# Shaping a nanobody against a TlpA family disulfide reductase

The target, a TlpA family protein disulfide reductase from Alphaproteobacteria: MRFLTLAVLSLSLLITFDAQAKDFNSLKDSIRSYRNLSNKPMAPDVTFENVKGETVTLADFKGKTVLLNLWATWCPPCVKEMPDLNELARDFKDKNFVVLVIATGRQGRETPDGFLQKRGLTDVVSYLDPKQKLLKVMEISSLPVSFIIAPDGTLQGGVIGITEWTAPKAKAALEKVLAE

The starting binder, a 126-residue nanobody: QVQLQESGGGLVAAGGSLRLSCAASGNKFRFSVMGWYRQAPGKERELVASIYKVGLENYADSVKGRFTISRDNAKNTVYLAMASLKPEDTAVYYCAAVSAGTVYSTTSWNVPYDYWGQGTQVTVSS

Predicted complex (target, then binder):
Amino acid sequence: MRFLTLAVLSLSLLITFDAQAKDFNSLKDSIRSYRNLSNKPMAPDVTFENVKGETVTLADFKGKTVLLNLWATWCPPCVKEMPDLNELARDFKDKNFVVLVIATGRQGRETPDGFLQKRGLTDVVSYLDPKQKLLKVMEISSLPVSFIIAPDGTLQGGVIGITEWTAPKAKAALEKVLAE
Amino acid sequence: QVQLQESGGGLVAAGGSLRLSCAASGNKFRFSVMGWYRQAPGKERELVASIYKVGLENYADSVKGRFTISRDNAKNTVYLAMASLKPEDTAVYYCAAVSAGTVYSTTSWNVPYDYWGQGTQVTVSS
């Protein structure tokens, strides 16, 4: 009796899962003043600083959905919006979502994070862009400005000026997109 | 010295189309925002559309779905494609721009434009 040794060729089936992209375009229907970016460009590859003065980039946040907010302590509408951004950060902390506030340019003697702490806004931490690199590379002339950045690092859309990020419709739309 | 020059205005029948162009001349200025405004006789100048260099677009409610703004950053040129034109769209259309070097604070999509064109007449007949 001859034993035929069947060599089992393990064919590794490469299953490519086409993960459904989040529908960030739907945010325009629920977030006042929000506009889509049709070209979905990669977020700019420039450096800014964390509160410790360490160099970071937007690429360090890949894998998360980011609300990027550019602000300054001298910008009254920026300051008006911060309580809303603080509430959003608190309420969405466990949803793979980051509220990334970056103070741009010079702020005076008070640090941007110290400014927020003094006002009881402790659920956001302000990063620093003293040379305004983000504003310059994006050629943005207004503050505040906000962008949604997808986990792949692409800009999805944004708001010029302020909106009510914690309005019930806005929060519901963000929760829906983040769960997708 | 920056000059904005509009072109492409004219007379068109209702339901027709026009394409406005606005070119900046005179130097190497870069604009963060370019836009179109219009003024009908006896009315205030009003926003039609604006476009940021980053690609964010803003439209007046009265033109959404009918008008499309675009820009060619290499030529410092902004365009307004106008479709399904109505007699109510009759106005002088102005090009406007704001320099990239000045940062302003705002609550909304309002823009403190630095430069304005001379205007081009659009007339939509019934």

The site combines an exposed target loop around Glu139 to Leu143, a greasy patch including Phe147 and Ile160, and the neighborhood of Cys75 and Pro77. The binder's CDR1 and CDR2 loops form salt bridges with target Glu139, while CDR3 makes backbone hydrogen bonds to target Ser141, Leu143 and Ile162.

Every structure and outcome here comes from computation, with nothing measured at the bench. Each candidate carries binder mutations and is compared with the template, the best design so far. Numbering is sequential along each chain, not an antibody scheme.

## CDR3 and its CDR1 and CDR2 neighbors

Would a candidate changing threonine 106 and threonine 107 to phenylalanine be preferred over the template?

Result: No, the template is predicted to bind far better. Binder Thr106 and Thr107 hold target Leu143 and Ile162 backbone to backbone, and Thr107 rests on target Pro77. The candidate finds no reliable pose, perhaps because the rings cannot fit where the chains run so close.

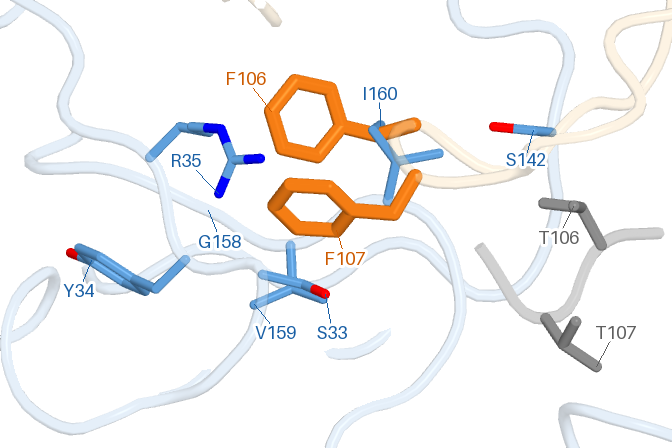
Threonines 106 and 107 (old, gray) to phenylalanine (new, orange), overlaid on the template's pose near target Arg35, Ser142 and Ile160 (blue). Throughout, dashed lines are the polar contacts of just the one model drawn; the text follows the consensus of the predictions, so the two can differ.

Do tyrosine 52 to phenylalanine and valine 103 to isoleucine damage the interface?

Result: No, predicted binding holds about level, and the template stays. Binder Phe52 meets target Ile160 just as the tyrosine does. Binder Ile103 keeps target Trp74 and Leu143 while trading Leu135 for Ser141. Both mutations preserve hydrophobic contact, which may explain the tie.

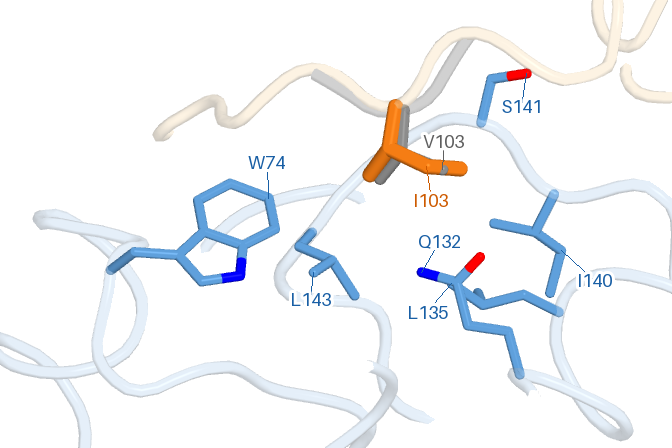
Valine 103 to isoleucine among target Trp74, Leu135, Ser141 and Leu143.

What is the verdict on phenylalanine 31 to leucine, tyrosine 104 to isoleucine and serine 108 to phenylalanine?

Result: Unfavorable, with far weaker predicted binding and no dependable pose. In the template, binder Tyr104 lies against target Ser141 and Ser142 and bonds to that loop's backbone, while positions 31 and 108 only graze the target. Any of the mutations could be responsible.

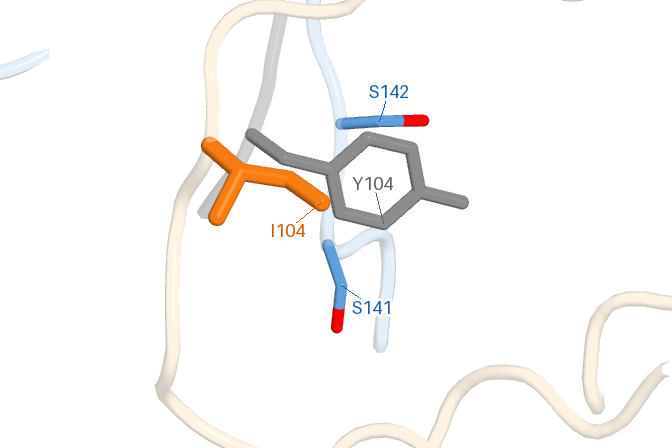
Tyrosine 104 to isoleucine beside target Ser141 and Ser142.

Would glutamate 57 to isoleucine, with valine 103 to isoleucine, improve on the template?

Result: Yes, it is predicted to bind better, and both mutations carry forward. Binder Ile103 again trades target Leu135 for Ser141. Position 57 only brushes target Arg35, before and after. The earlier tie with Ile103 points toward position 57, but the contacts do not explain the gain.

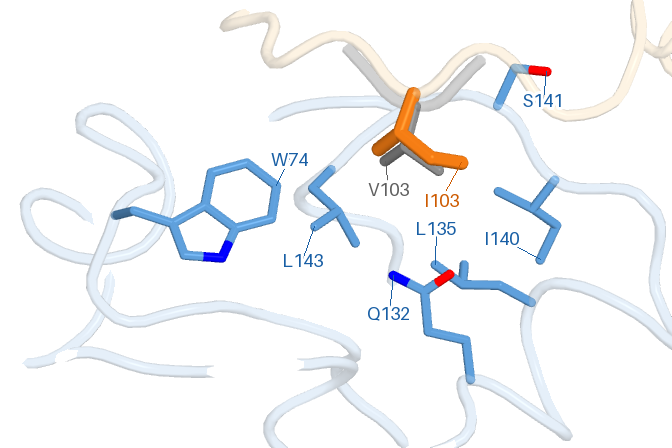
Valine 103 to isoleucine near target Trp74, Gln132, Leu135 and Leu143.

## CDR3 along the target's exposed loop

Does returning isoleucine 103 to valine, with tyrosine 104 to lysine, harm the interface?

Result: No, binding is expected to benefit, and this becomes the template. Binder Val103 recovers target Leu135. Binder Lys104 gives up the ring's packing but keeps the backbone bonds to target Ser141 and Leu143, so those need no aromatic side chain. Elsewhere, binder Tyr52 gains a hydrogen bond to target Ser142, and binder Val54 moves from target Phe147 to Ile140. The gain may reflect this wider resettling.

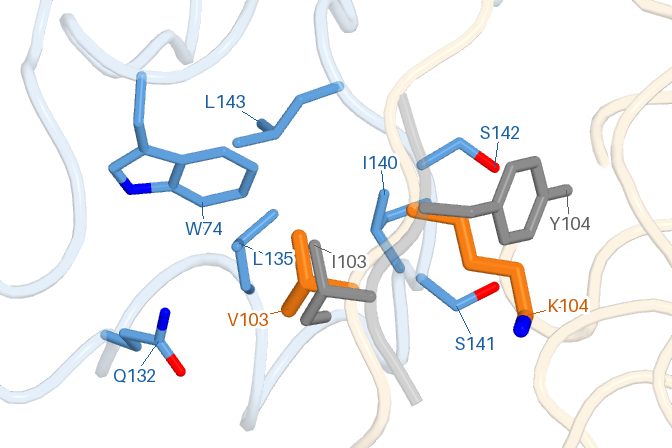
Isoleucine 103 to valine and tyrosine 104 to lysine, with target Trp74, Leu135, Ser141 and Leu143.

How does binding fare with threonine 106 to valine and serine 108 to threonine?

Result: Unfavorably, as predicted binding weakens. Binder Val106 keeps its backbone bond to target Leu143 and adds packing on Ser142, while position 108 still skims target Ile160 and Gly161. Binder Ser105 loses target Cys75, a possible cost that cannot be assigned to either mutation.

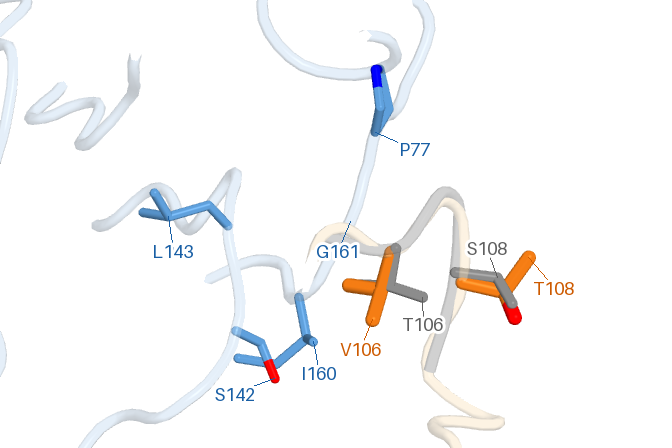
Threonine 106 to valine and serine 108 to threonine, near target Ser142, Leu143 and Ile160.

Would lysine 104 to tyrosine, with threonine 107 to aspartate, be preferred?

Result: No, the template binds better in the prediction. Binder Tyr104 regains its packing on target Ser141 and Ser142. Binder Asp107 keeps the backbone bond to target Ile162 and leans on that residue, but leaves Pro77. A carboxylate plausibly suits these nonpolar neighbors poorly, though losing the lysine may also matter.

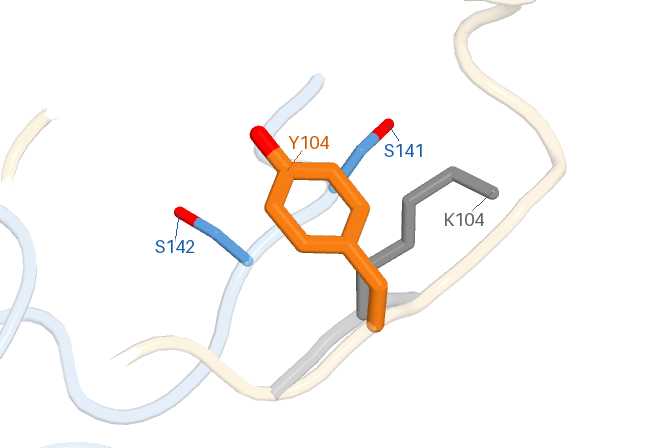
Lysine 104 to tyrosine beside target Ser141 and Ser142.

## The rim of the site

Do glycine 55 to threonine and serine 105 to aspartate damage the interface?

Result: Yes, predicted binding suffers greatly, and no credible pose emerges. In the template, binder Gly55 sits lightly by target Asn36 and Leu37, and binder Ser105 nestles against target Cys75 and Pro77. Lost glycine flexibility or a partly buried negative charge could be the cause.

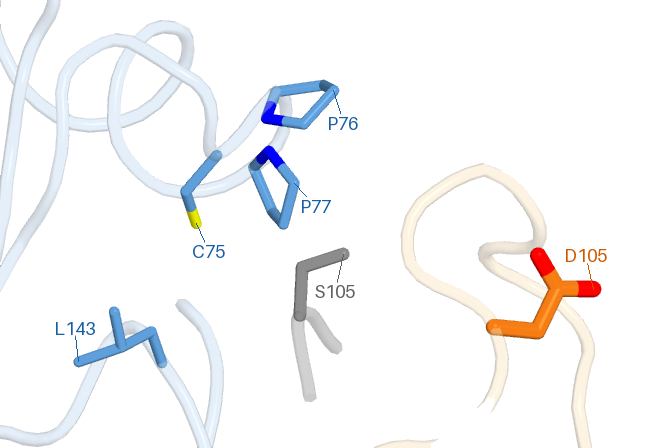
Serine 105 to aspartate, overlaid on the template's pose beside target Cys75, Pro76 and Pro77.

What is the verdict on alanine 100 to glycine and valine 103 to threonine?

Result: Unfavorable, with weaker modelled binding. Binder position 100 stays marginal. Binder Thr103 gains a hydrogen bond to target Gln132 and keeps Leu143, but loses Trp74 and Leu135. Threonine is nearly valine's shape, so this suggests that a polar bond poorly replaces hydrophobic packing here, although the glycine may contribute.

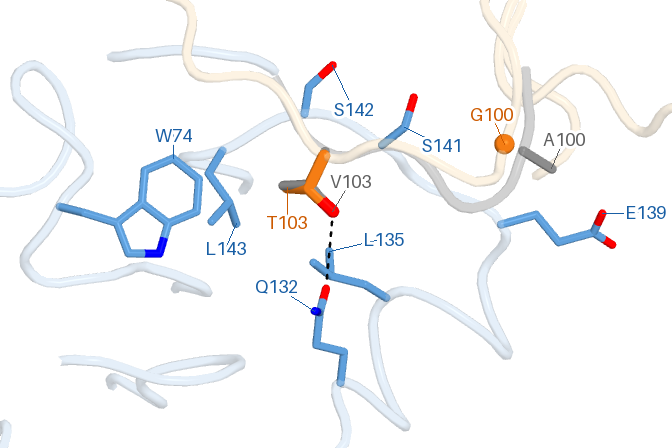
Valine 103 to threonine and alanine 100 to glycine, with target Trp74, Gln132, Leu135 and Ser141.

Would threonine 107 to glycine, with serine 108 to aspartate, outdo the template?

Result: No, the template is expected to bind better. Binder Gly107 retains the backbone bond to target Ile162 but has no side chain to cover Pro77, and binder Asp108 remains peripheral. As with Asp107, losing the proline contact accompanies a decline, hinting that the threonine's side chain matters.

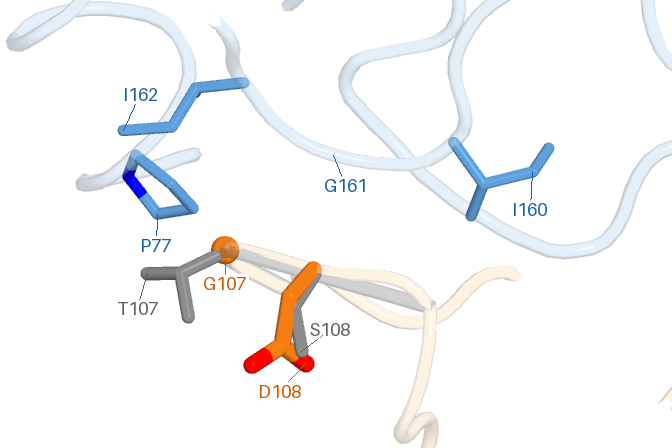
Threonine 107 to glycine and serine 108 to aspartate, near target Pro77, Ile160 and Ile162.

## Around target Ser141 and its flanks

Is the interface harmed by tyrosine 52 to phenylalanine, valine 98 to arginine and threonine 106 to valine?

Result: No, predicted binding benefits, and all three enter the template. Where binder Val98 hardly reaches target Ser141, the longer Arg98 packs and hydrogen bonds there. Binder Phe52 keeps target Ile160 but loses the bond to Ser142, which binder Val106 now packs against. Binder Val54 shifts from target Ile140 to Met138 and Phe147. Phe52 and Val106 each appear in earlier candidates without a gain, making Arg98 the likeliest contributor, though it is never tested alone.

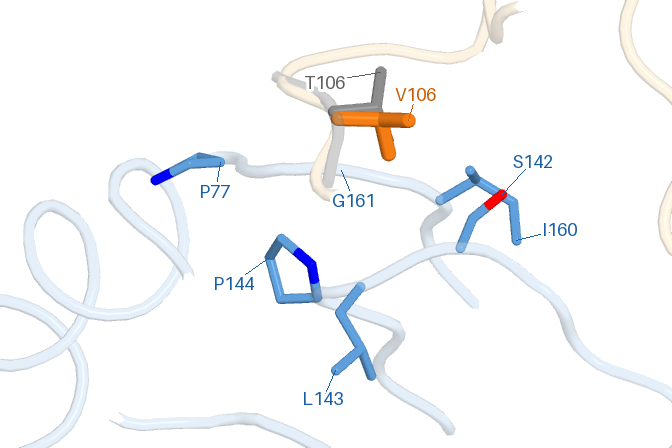
Threonine 106 to valine among target Pro77, Ser142, Leu143 and Pro144.

What happens to binding when glycine 55 and alanine 100 both become tryptophan?

Result: It is predicted to be far weaker, with no trustworthy pose. The small binder residues just touch the target, Gly55 at Leu37 and Ala100 at Ile140 and Ser141. Light contact need not mean room for a large ring. Both candidates replacing Gly55 lose their pose, so that turn may need glycine.

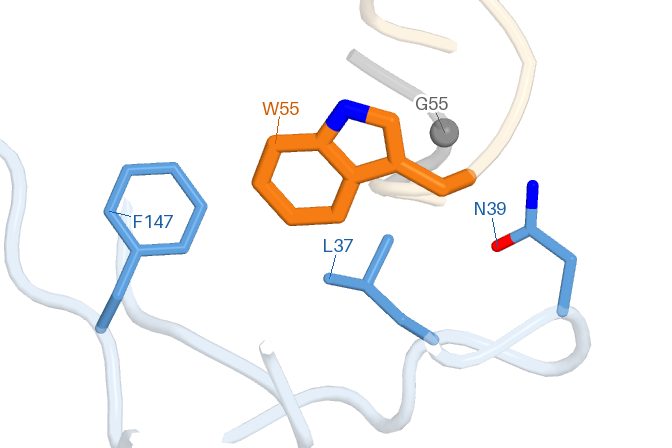
Glycine 55 to tryptophan, overlaid on the template's pose near target Leu37, Asn39 and Phe147.

Would serine 105 to arginine, with valine 106 to serine, be preferred?

Result: No, the prediction favors the template. Binder Arg105 keeps target Cys75 and Pro77 and adds Trp74, while binder Ser106 keeps its backbone bond but stops packing on target Ser142. That loss, or the cost of placing a charge among nonpolar residues, may outweigh the added contact.

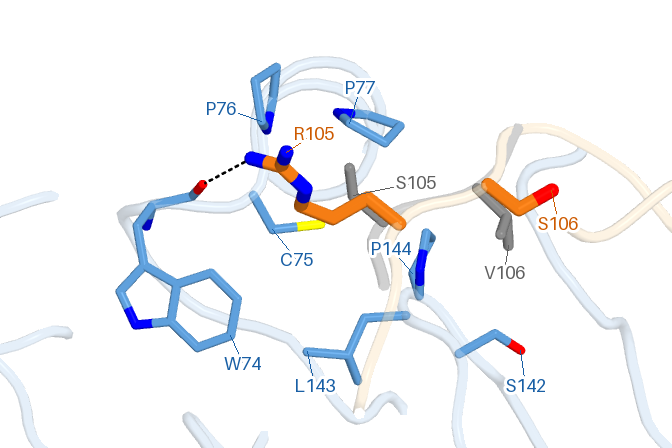
Serine 105 to arginine and valine 106 to serine, with target Trp74, Cys75, Pro77 and Ser142.

Do serine 32 to tyrosine and arginine 98 to leucine damage the interface?

Result: Yes, modelled binding suffers. Binder Tyr32 spreads over target Glu139, Ile140 and Ser141, while binder Leu98 scarcely reaches the loop. Both positions lose their hydrogen bonds to target Ser141, suggesting that it prefers polar partners to extra nonpolar cover.

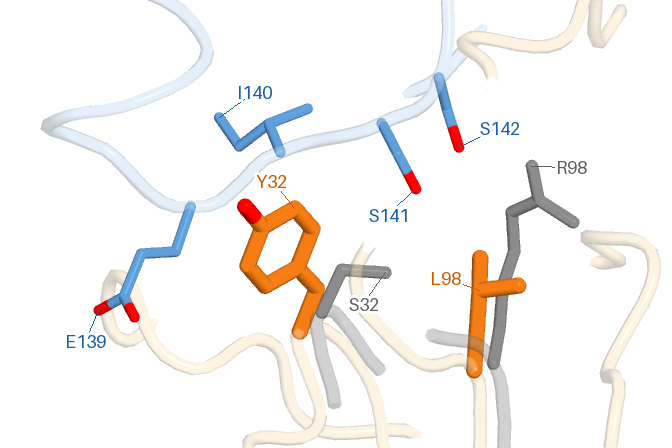
Serine 32 to tyrosine and arginine 98 to leucine, beside target Glu139, Ile140, Ser141 and Ser142.

What is the verdict on arginine 30 to lysine, serine 32 to arginine and threonine 107 to isoleucine?

Result: Unfavorable, with far weaker predicted binding and no convincing pose. The mutations touch the binder's Arg30 salt bridge to target Glu139, its Ser32 bond to target Ser141 and its Thr107 packing on target Pro77. Crowding at 32 or 107 is plausible, but the effects cannot be separated.

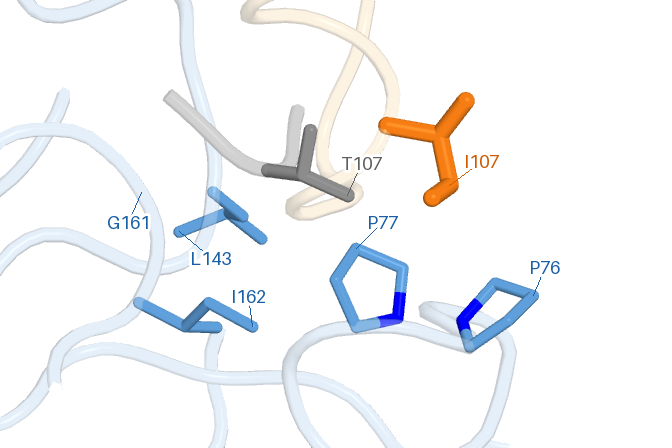
Threonine 107 to isoleucine, overlaid on the template's pose near target Pro77, Gly161 and Ile162.

## What this target wants

The best design overall: QVQLQESGGGLVAAGGSLRLSCAASGNKFRFSVMGWYRQAPGKERELVASIFKVGLINYADSVKGRFTISRDNAKNTVYLAMASLKPEDTAVYYCAARSAGTVKSVTSWNVPYDYWGQGTQVTVSS

It carries Phe52, Ile57, Arg98, Lys104 and Val106, has a confidently modelled interface, and is predicted to bind far better than the start.

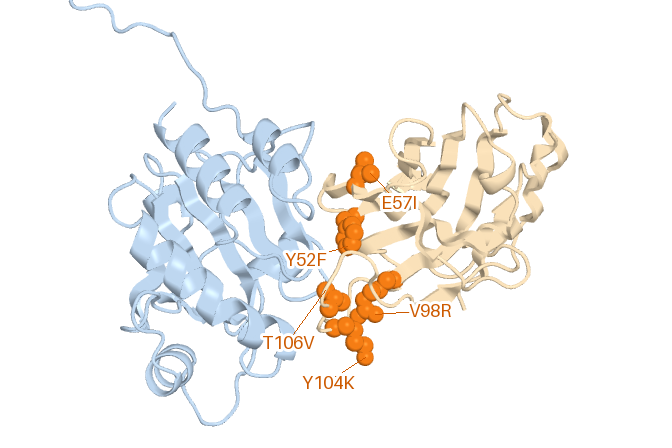
The final complex, with the target pale blue, the binder pale orange and side chains that differ from the start as orange spheres.

The predictions favor a CDR3 whose backbone at 104, 106 and 107 pairs with target Ser141, Leu143 and Ile162. Along it, they favor hydrophobic Val103 against target Leu135 and Leu143, Lys104, compact Val106, and small Ser105 and Thr107 against target Pro77. Target Ser141 appears to want hydrogen bonds from binder Ser32 and Arg98. Binder Arg30 and Lys53 supply positive charge to target Glu139, while binder Phe52, Val54, Leu56 and Trp109 cover the greasy patch around target Phe147 and Ile160. Binder Ile57 is retained without an evident reason.

Since the mutations come in groups, the cautions are inferences. The predictions disfavor replacing binder Gly55, adding bulk at 32, 100 or 107, making 103 polar, and placing charge at 105 or aspartate at 107 or 108.